# Editing a nanobody against glycine cleavage system protein H

A glutamate on one helix stood out at this site on glycine cleavage system protein H from Chloroflexota, lying within reach of all three binding loops (CDRs) of the starting nanobody. All structures and binding effects here were model predictions, and experiments might show otherwise.

Target sequence: MSNIQEFKIGADYYTIPADRFYGREDHMWALYDHATGNVTIGMDALGLAALGDLAYVSLQPVGTTVSRGETLGTLEAAKMTGDLTSPISGEIVERNDLTIRNPALVNEETYTNGWLVIIKPSDWESESKQLVSTDELPVWVESELTRYRQQGWID

Starting nanobody: EVQLVESGGGLVQAGDSLRLSCTASGRTFNIYSMAWFRQAPGKEREFVSVIRWSSGSTDYADSVRGRFSISADSAKNTVYLQMNSLKPEDTAVYYCAVIVVYYDDDGYYIIVELHWGQGTQVTVSS

Structure prediction before any mutation:
């Protein structure tokens, strides 16, 4: 389900889907599809808030095999460039060409139409245990938000 | 909705101490952490200190570590900032902030709210 709530002036307000897993440090979400066994990957809202508006997104081609922690591609935001880090190992079976053509889609709709790649995972059972689960999510989100504010990366 | 009220600011001399308070009211059951930020004239707001509600763990900006101490009284929904050995560069408006985290009614989403108080002025003269 999409995040449809807006930021309010004077207070920040985030809606975080509880139907997927989150990379603890890379801020990439991973949504497992039980019908196919494939995993959709995108960026979470906190990571995007720290980067600002994306100007450029490059993704590894379909057929590329990545290990957890390796790059899925690169991005350019207003003041920095960076790597898109894979939260899991597997083969890229689909890329979202819409985000390549229009990087703003990632900022605008990160949990829905702004996804980046779909991966056929090589070891979902083991690697998903390294991700933030629904039960951990409230504590993890607070901790990361505090850390980002402490570092001056957001606000 | 959570409302935050800071108090305890004032004019003091270098080397003095002050104790700031921040009391939360309203929807306080879901407070995960409370923090202090400060903003000096012409500068961006900066982090000062945080305390996590459940664990009691604390952290501080390097510029205040060893001089400031954050604590909480959960029965009063109040956080304190004890500021010792104050310096002129500590002059700022000090803001209390809170992070509230909860599931929406259906459990499909985590809602994260960041709230700010109105601020209390601390002025440290040389």

Numbering ran sequentially along each chain, without an antibody scheme. The glutamate was the target's E142, on a helical face running from T134 to Q150. Beside it, the nanobody's CDR3 paired backbone to backbone with the target strand and adjoining loop from D12 to A18.

## Round 1: V to G at position 112

The variant with V to G at position 112 was predicted to bind far worse and was dropped. This CDR3 valine had paired with the backbone of target Y14 and rested against Y14 and V141. With glycine, no reliable complex emerged, perhaps because it left a cavity and loosened the strand.

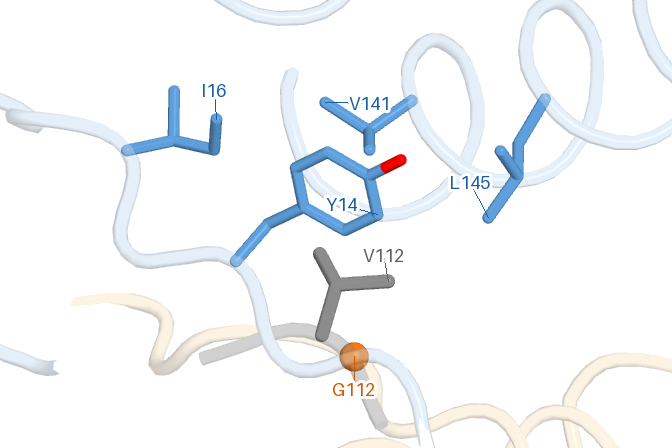
V to G at position 112, overlaid on the earlier pose, with the old side chain gray, the new residue orange and target Y14, I16, V141 and L145 blue. Throughout, dashed lines are the polar contacts of just the one model drawn; the text goes by what most predictions agree on, which may be fewer bonds.

## Round 2: Y to N at position 109, L to V at position 114

These CDR3 edits, Y to N at position 109 and L to V at position 114, left predicted binding about level and were not kept. N109 retained target T15 but lost P17. V114 kept the backbone bond to target D12 and contact with L145, but no longer reached R149. A new backbone bond from binder W116 to target G10 may have compensated.

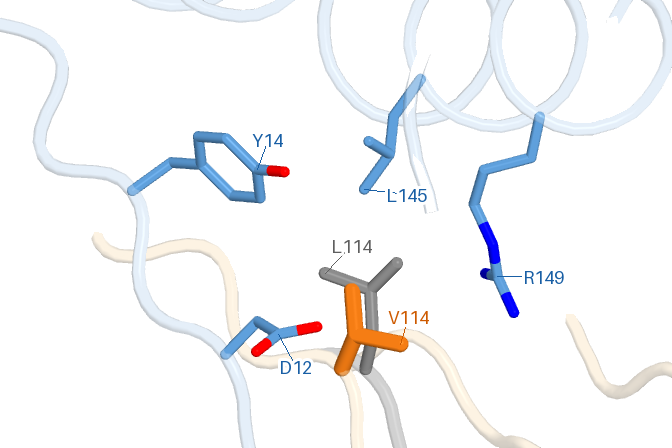
L to V at position 114, with target D12, Y14, L145 and R149.

## Round 3: R to K at position 52, D to H at position 59, Y to L at position 108

Next came R to K at position 52, D to H at position 59 and Y to L at position 108. Predicted affinity fell steeply, and all were discarded. In CDR2, R52 had formed a salt bridge with target E142, and D59 a hydrogen bond with Q150. In CDR3, Y108 had bonded to target A18 through its backbone. The variant had no dependable pose, and no single edit could be blamed.

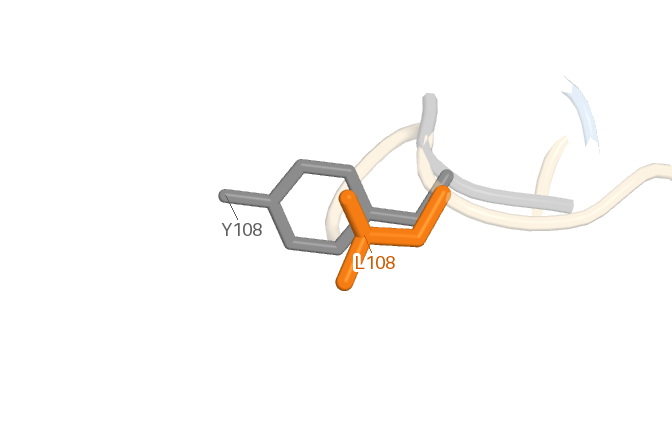
Y to L at position 108, with no target residue near enough to draw.

## Round 4: Y to N at position 32, I to Y at position 99, I to L at position 111

Taking on Y to N at position 32, I to Y at position 99 and I to L at position 111 cost the binder much of its predicted binding. Y32 in CDR1 had covered target P138, V139 and E142, while in CDR3, I99 had met E142 and L145, and I111 had met T15. The variant could not be placed with confidence and was rejected. Lost cover at 32 or crowding at 99 might explain this.

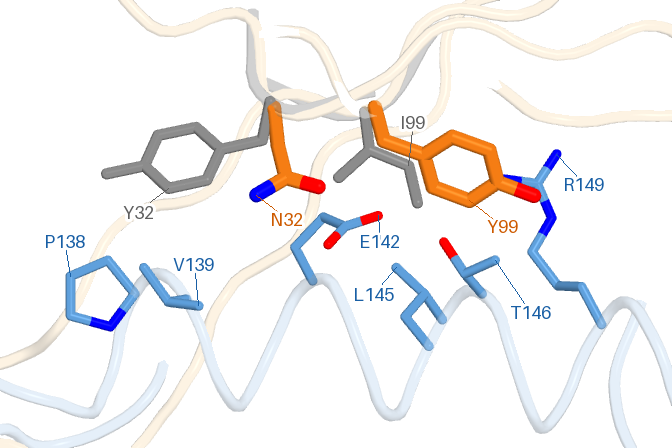
I to Y at position 99 and Y to N at position 32, overlaid on the earlier pose, with target P138, V139, E142 and L145.

## Round 5: V to I at position 101, Y to F at position 109

For V to I at position 101 with Y to F at position 109, the result was a predicted gain, making this the best design so far. In CDR3, the longer I101 added target E142 to its contact with P138. F109 kept target T15 and P17 and added N3, I4 and I16, while binder I110 gained contact with I16 and V141. Closer packing probably helped, though the edits could not be credited separately.

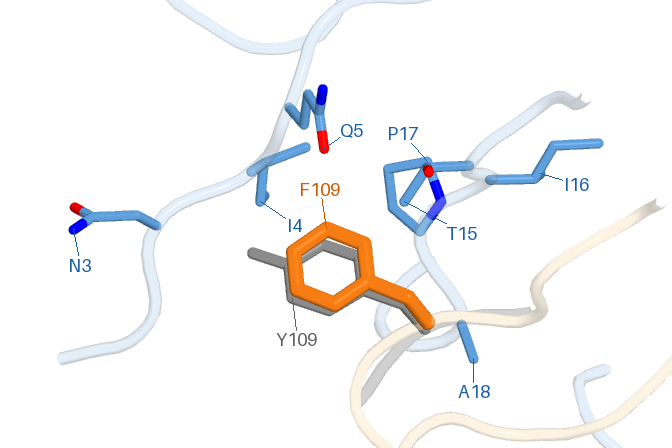
Y to F at position 109, with target N3, I4, T15, I16 and P17.

## Round 6: L to E at position 114

The variant with L to E at position 114 was predicted to bind better and was carried forward. The leucine had lain against target D12 and Y14, with a backbone bond to D12. Glutamate gave up the D12 contacts in this model but hydrogen-bonded to Y14 and formed a salt bridge with R149. Its charge apparently suited that arginine.

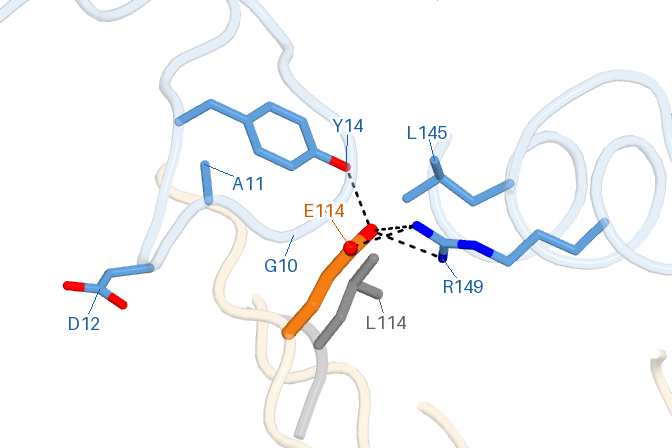
L to E at position 114, with target D12, Y14, L145 and R149.

## Round 7: V to D at position 112

With V to D at position 112, computed binding worsened greatly, so valine stayed. Where valine had paired with and leaned on target Y14, aspartate yielded no credible pose. Burying a charge in these largely nonpolar surroundings was probably costly.

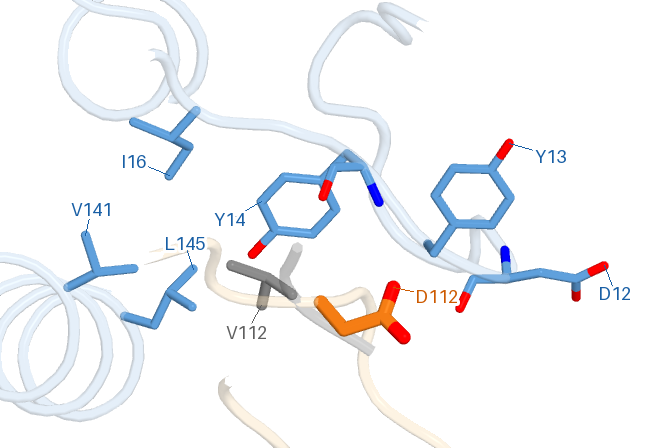
V to D at position 112, overlaid on the earlier pose, with target Y14, I16, V141 and L145.

## Round 8: S to A at position 33, R to V at position 52

The edits were S to A at position 33 and R to V at position 52. Expected affinity dropped sharply, and neither was kept. S33 in CDR1 had hydrogen-bonded to target E142, and R52 had paired with its charge. Neither replacement side chain could do so, which may be why no convincing complex formed.

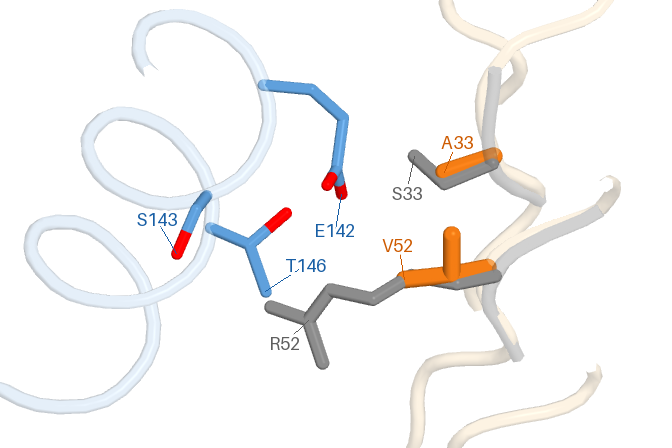
R to V at position 52 and S to A at position 33, overlaid on the earlier pose, with target E142, S143 and T146.

## Round 9: Y to A at position 32, I to V at position 110

Giving the binder Y to A at position 32 and I to V at position 110 brought a predicted loss, and both were set aside. A32 kept target E142 but lost P138 and V139. V110 kept its backbone bond to target I16 and still touched L137 and P138, but stopped packing against I16 and V141. Both smaller side chains seemed to leave nonpolar surface uncovered.

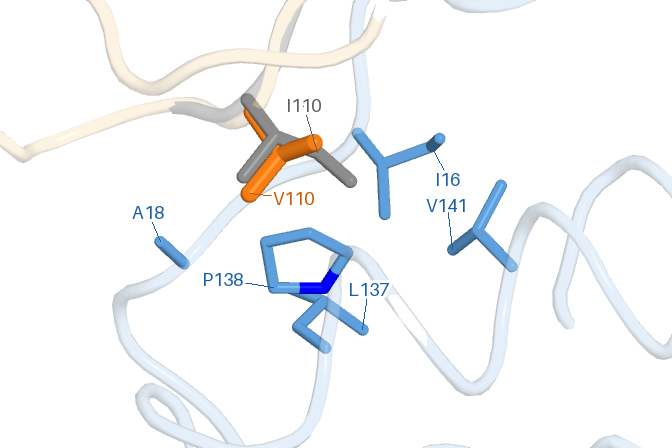
I to V at position 110, with target I16, L137, P138 and V141.

## Round 10: R to K at position 52

For R to K at position 52 alone, the prediction was a large loss relative to the best design so far, so arginine remained. Lysine still lay against target E142 and formed the salt bridge. The contacts therefore did not explain the loss, but preserving the charge was evidently not enough.

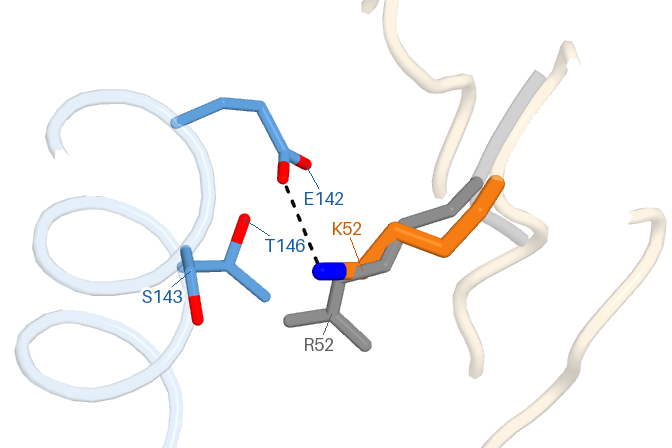
R to K at position 52, with target E142, S143 and T146.

## Round 11: I to V at position 99

The variant with I to V at position 99 was predicted to bind much worse and was discarded. Isoleucine had sat against target E142 and L145, and removing just a methyl group left no trustworthy pose. That suggested a close fit against the helix, or a role in supporting CDR3.

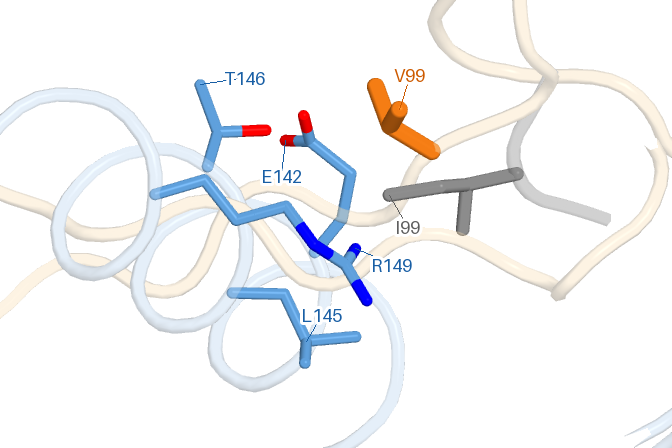
I to V at position 99, overlaid on the earlier pose, with target E142, L145, T146 and R149.

## Round 12: Y to K at position 103, F to Y at position 109, I to D at position 110

Under Y to K at position 103, F to Y at position 109 and I to D at position 110, modelled binding deteriorated badly, and none was retained. Y103 in CDR3 had touched target T134 and P138, F109 had covered T15 to P17, and I110 had nestled among I16, L137, P138 and V141. No reliable pose survived. Tyrosine at 109 had been tolerated earlier, so the new charges were likelier causes.

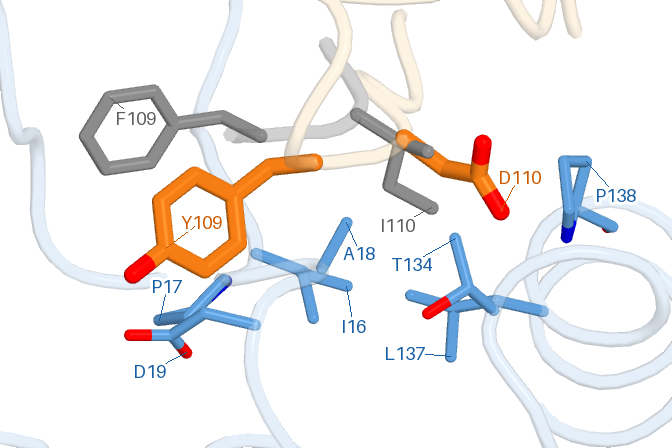
I to D at position 110 and F to Y at position 109, overlaid on the earlier pose, with target I16, P17, L137 and P138.

## Round 13: F to L at position 109, E to D at position 114

This round brought F to L at position 109 and E to D at position 114. Predicted affinity worsened markedly, and both were dropped. L109 left target T15 and P17 and took up the contacts typical of binder I110, including the backbone bond to I16, as though the strand had slipped by a residue. The shorter D114 lost target Y14 and R149 and only grazed G10 and A11.

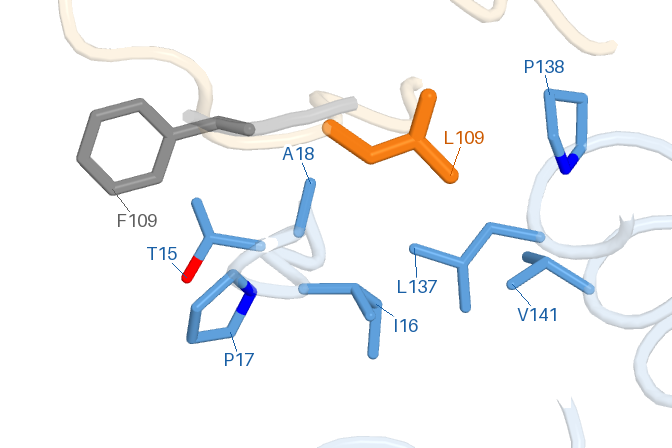
F to L at position 109, with target T15, I16, P17, L137, P138 and V141.

## Round 14: I to W at position 101

Putting I to W at position 101 into the binder caused a large predicted loss, so isoleucine stayed. Tryptophan kept target P138 but lost E142. The pose shifted, moving binder Y32 toward target V141 and L145 and breaking the hydrogen bond from S33 to E142. The ring was probably too bulky.

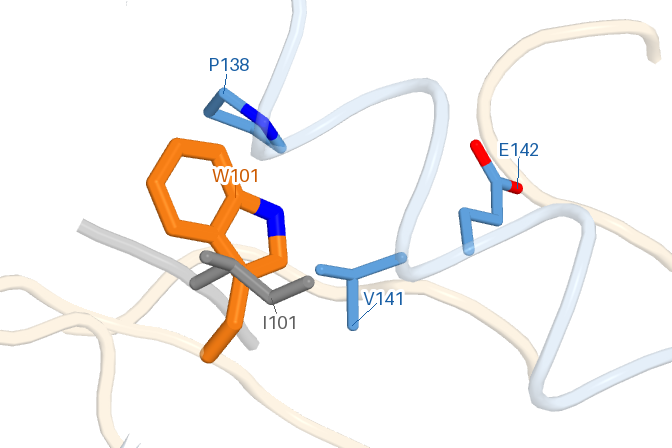
I to W at position 101, with target P138, V141 and E142.

## Round 15: V to I at position 112, E to R at position 114

For V to I at position 112 with E to R at position 114, predicted binding fell far below the best design so far, and both were rejected. I112 kept target Y14 and added V141. R114 found a salt bridge with target D155 but put positive charge beside R149, while binder Y32 lost P138 and V139. Repulsion was a plausible cause, though I112 could not be cleared.

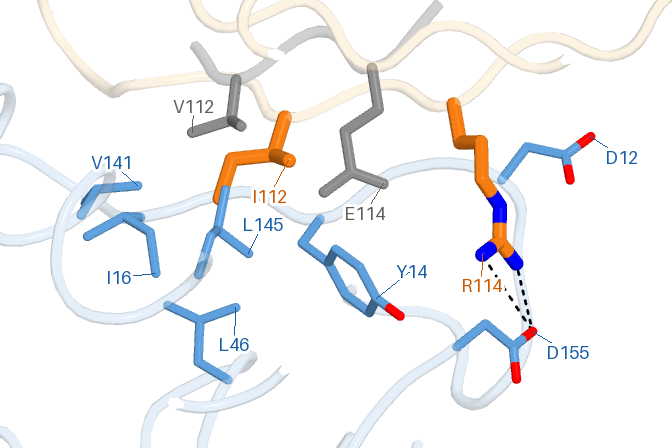
V to I at position 112 and E to R at position 114, with target D12, Y14, V141, L145 and D155.

## Round 16: V to F at position 100, Y to F at position 103, I to L at position 110

The variant with V to F at position 100, Y to F at position 103 and I to L at position 110 was predicted to bind better and became the best design so far. Position 100 in CDR3 had no lasting target contact before or after. F103 lost the hydroxyl bond to the backbone of target T134 but added contact with A18, and L110 kept the isoleucine's partners. Binder F47 gained target R149, while S33 lost E142. Subtler packing may have helped, but the contacts singled out no edit.

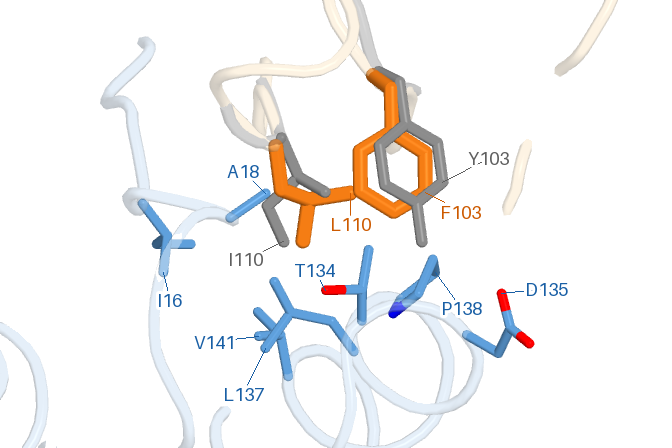
I to L at position 110 and Y to F at position 103, with target I16, A18, T134, L137, P138 and V141.

## Round 17: V to I at position 50, R to P at position 52

With V to I at position 50 and R to P at position 52, predicted binding worsened, and neither was kept. Position 50 in CDR2 only brushed the target helix with either residue. Proline still touched target E142 but could not form the salt bridge. That may have contributed, although lysine had kept the bridge in an earlier design and suffered a larger drop.

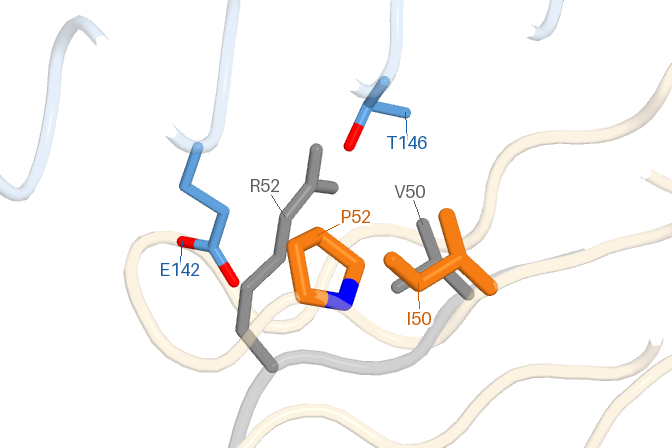
R to P at position 52 and V to I at position 50, with target E142 and T146.

## The best design and what the target favored

The best design came from round 16 and was predicted to bind far better than the start, with a confidently modelled interface. It carried F100, I101, F103, F109, L110 and E114, all in CDR3.

Final nanobody: EVQLVESGGGLVQAGDSLRLSCTASGRTFNIYSMAWFRQAPGKEREFVSVIRWSSGSTDYADSVRGRFSISADSAKNTVYLQMNSLKPEDTAVYYCAVIFIYFDDDGYFLIVEEHWGQGTQVTVSS

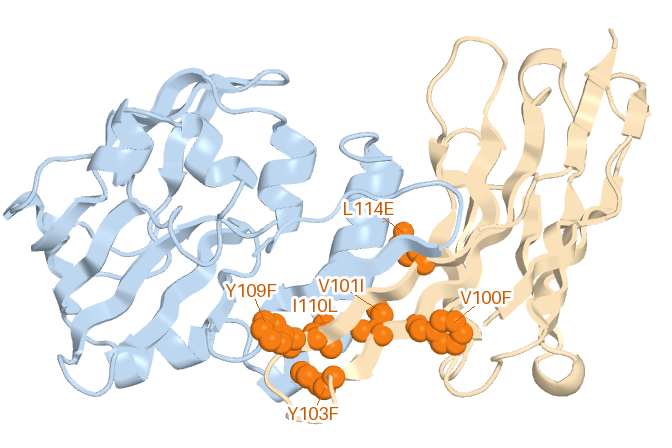
The final complex, with the target pale blue, the binder pale orange and the side chains that differ from the start as orange spheres.

The predictions favored a CDR3 held in register along the target strand, with backbone bonds from binder positions 108, 110, 112 and 114 to target A18, I16, Y14 and D12. Around that pairing they favored well-fitted nonpolar side chains: valine at 112, leucine or isoleucine at 110, and isoleucine at 99, although its direct contacts had faded in the final model. Isoleucine at 101 and phenylalanine at 103 and 109 were supported only in combination with other edits. Among charges, the predictions preferred glutamate at 114 facing target R149 and arginine at 52 facing target E142.

They argued against glycine or aspartate at 112, valine at 99, tryptophan at 101 and even lysine at 52. On the weaker evidence of combined edits, they also disfavored shrinking binder Y32, placing a charge at 103 or 110, and shortening or reversing the charged side chain at 114.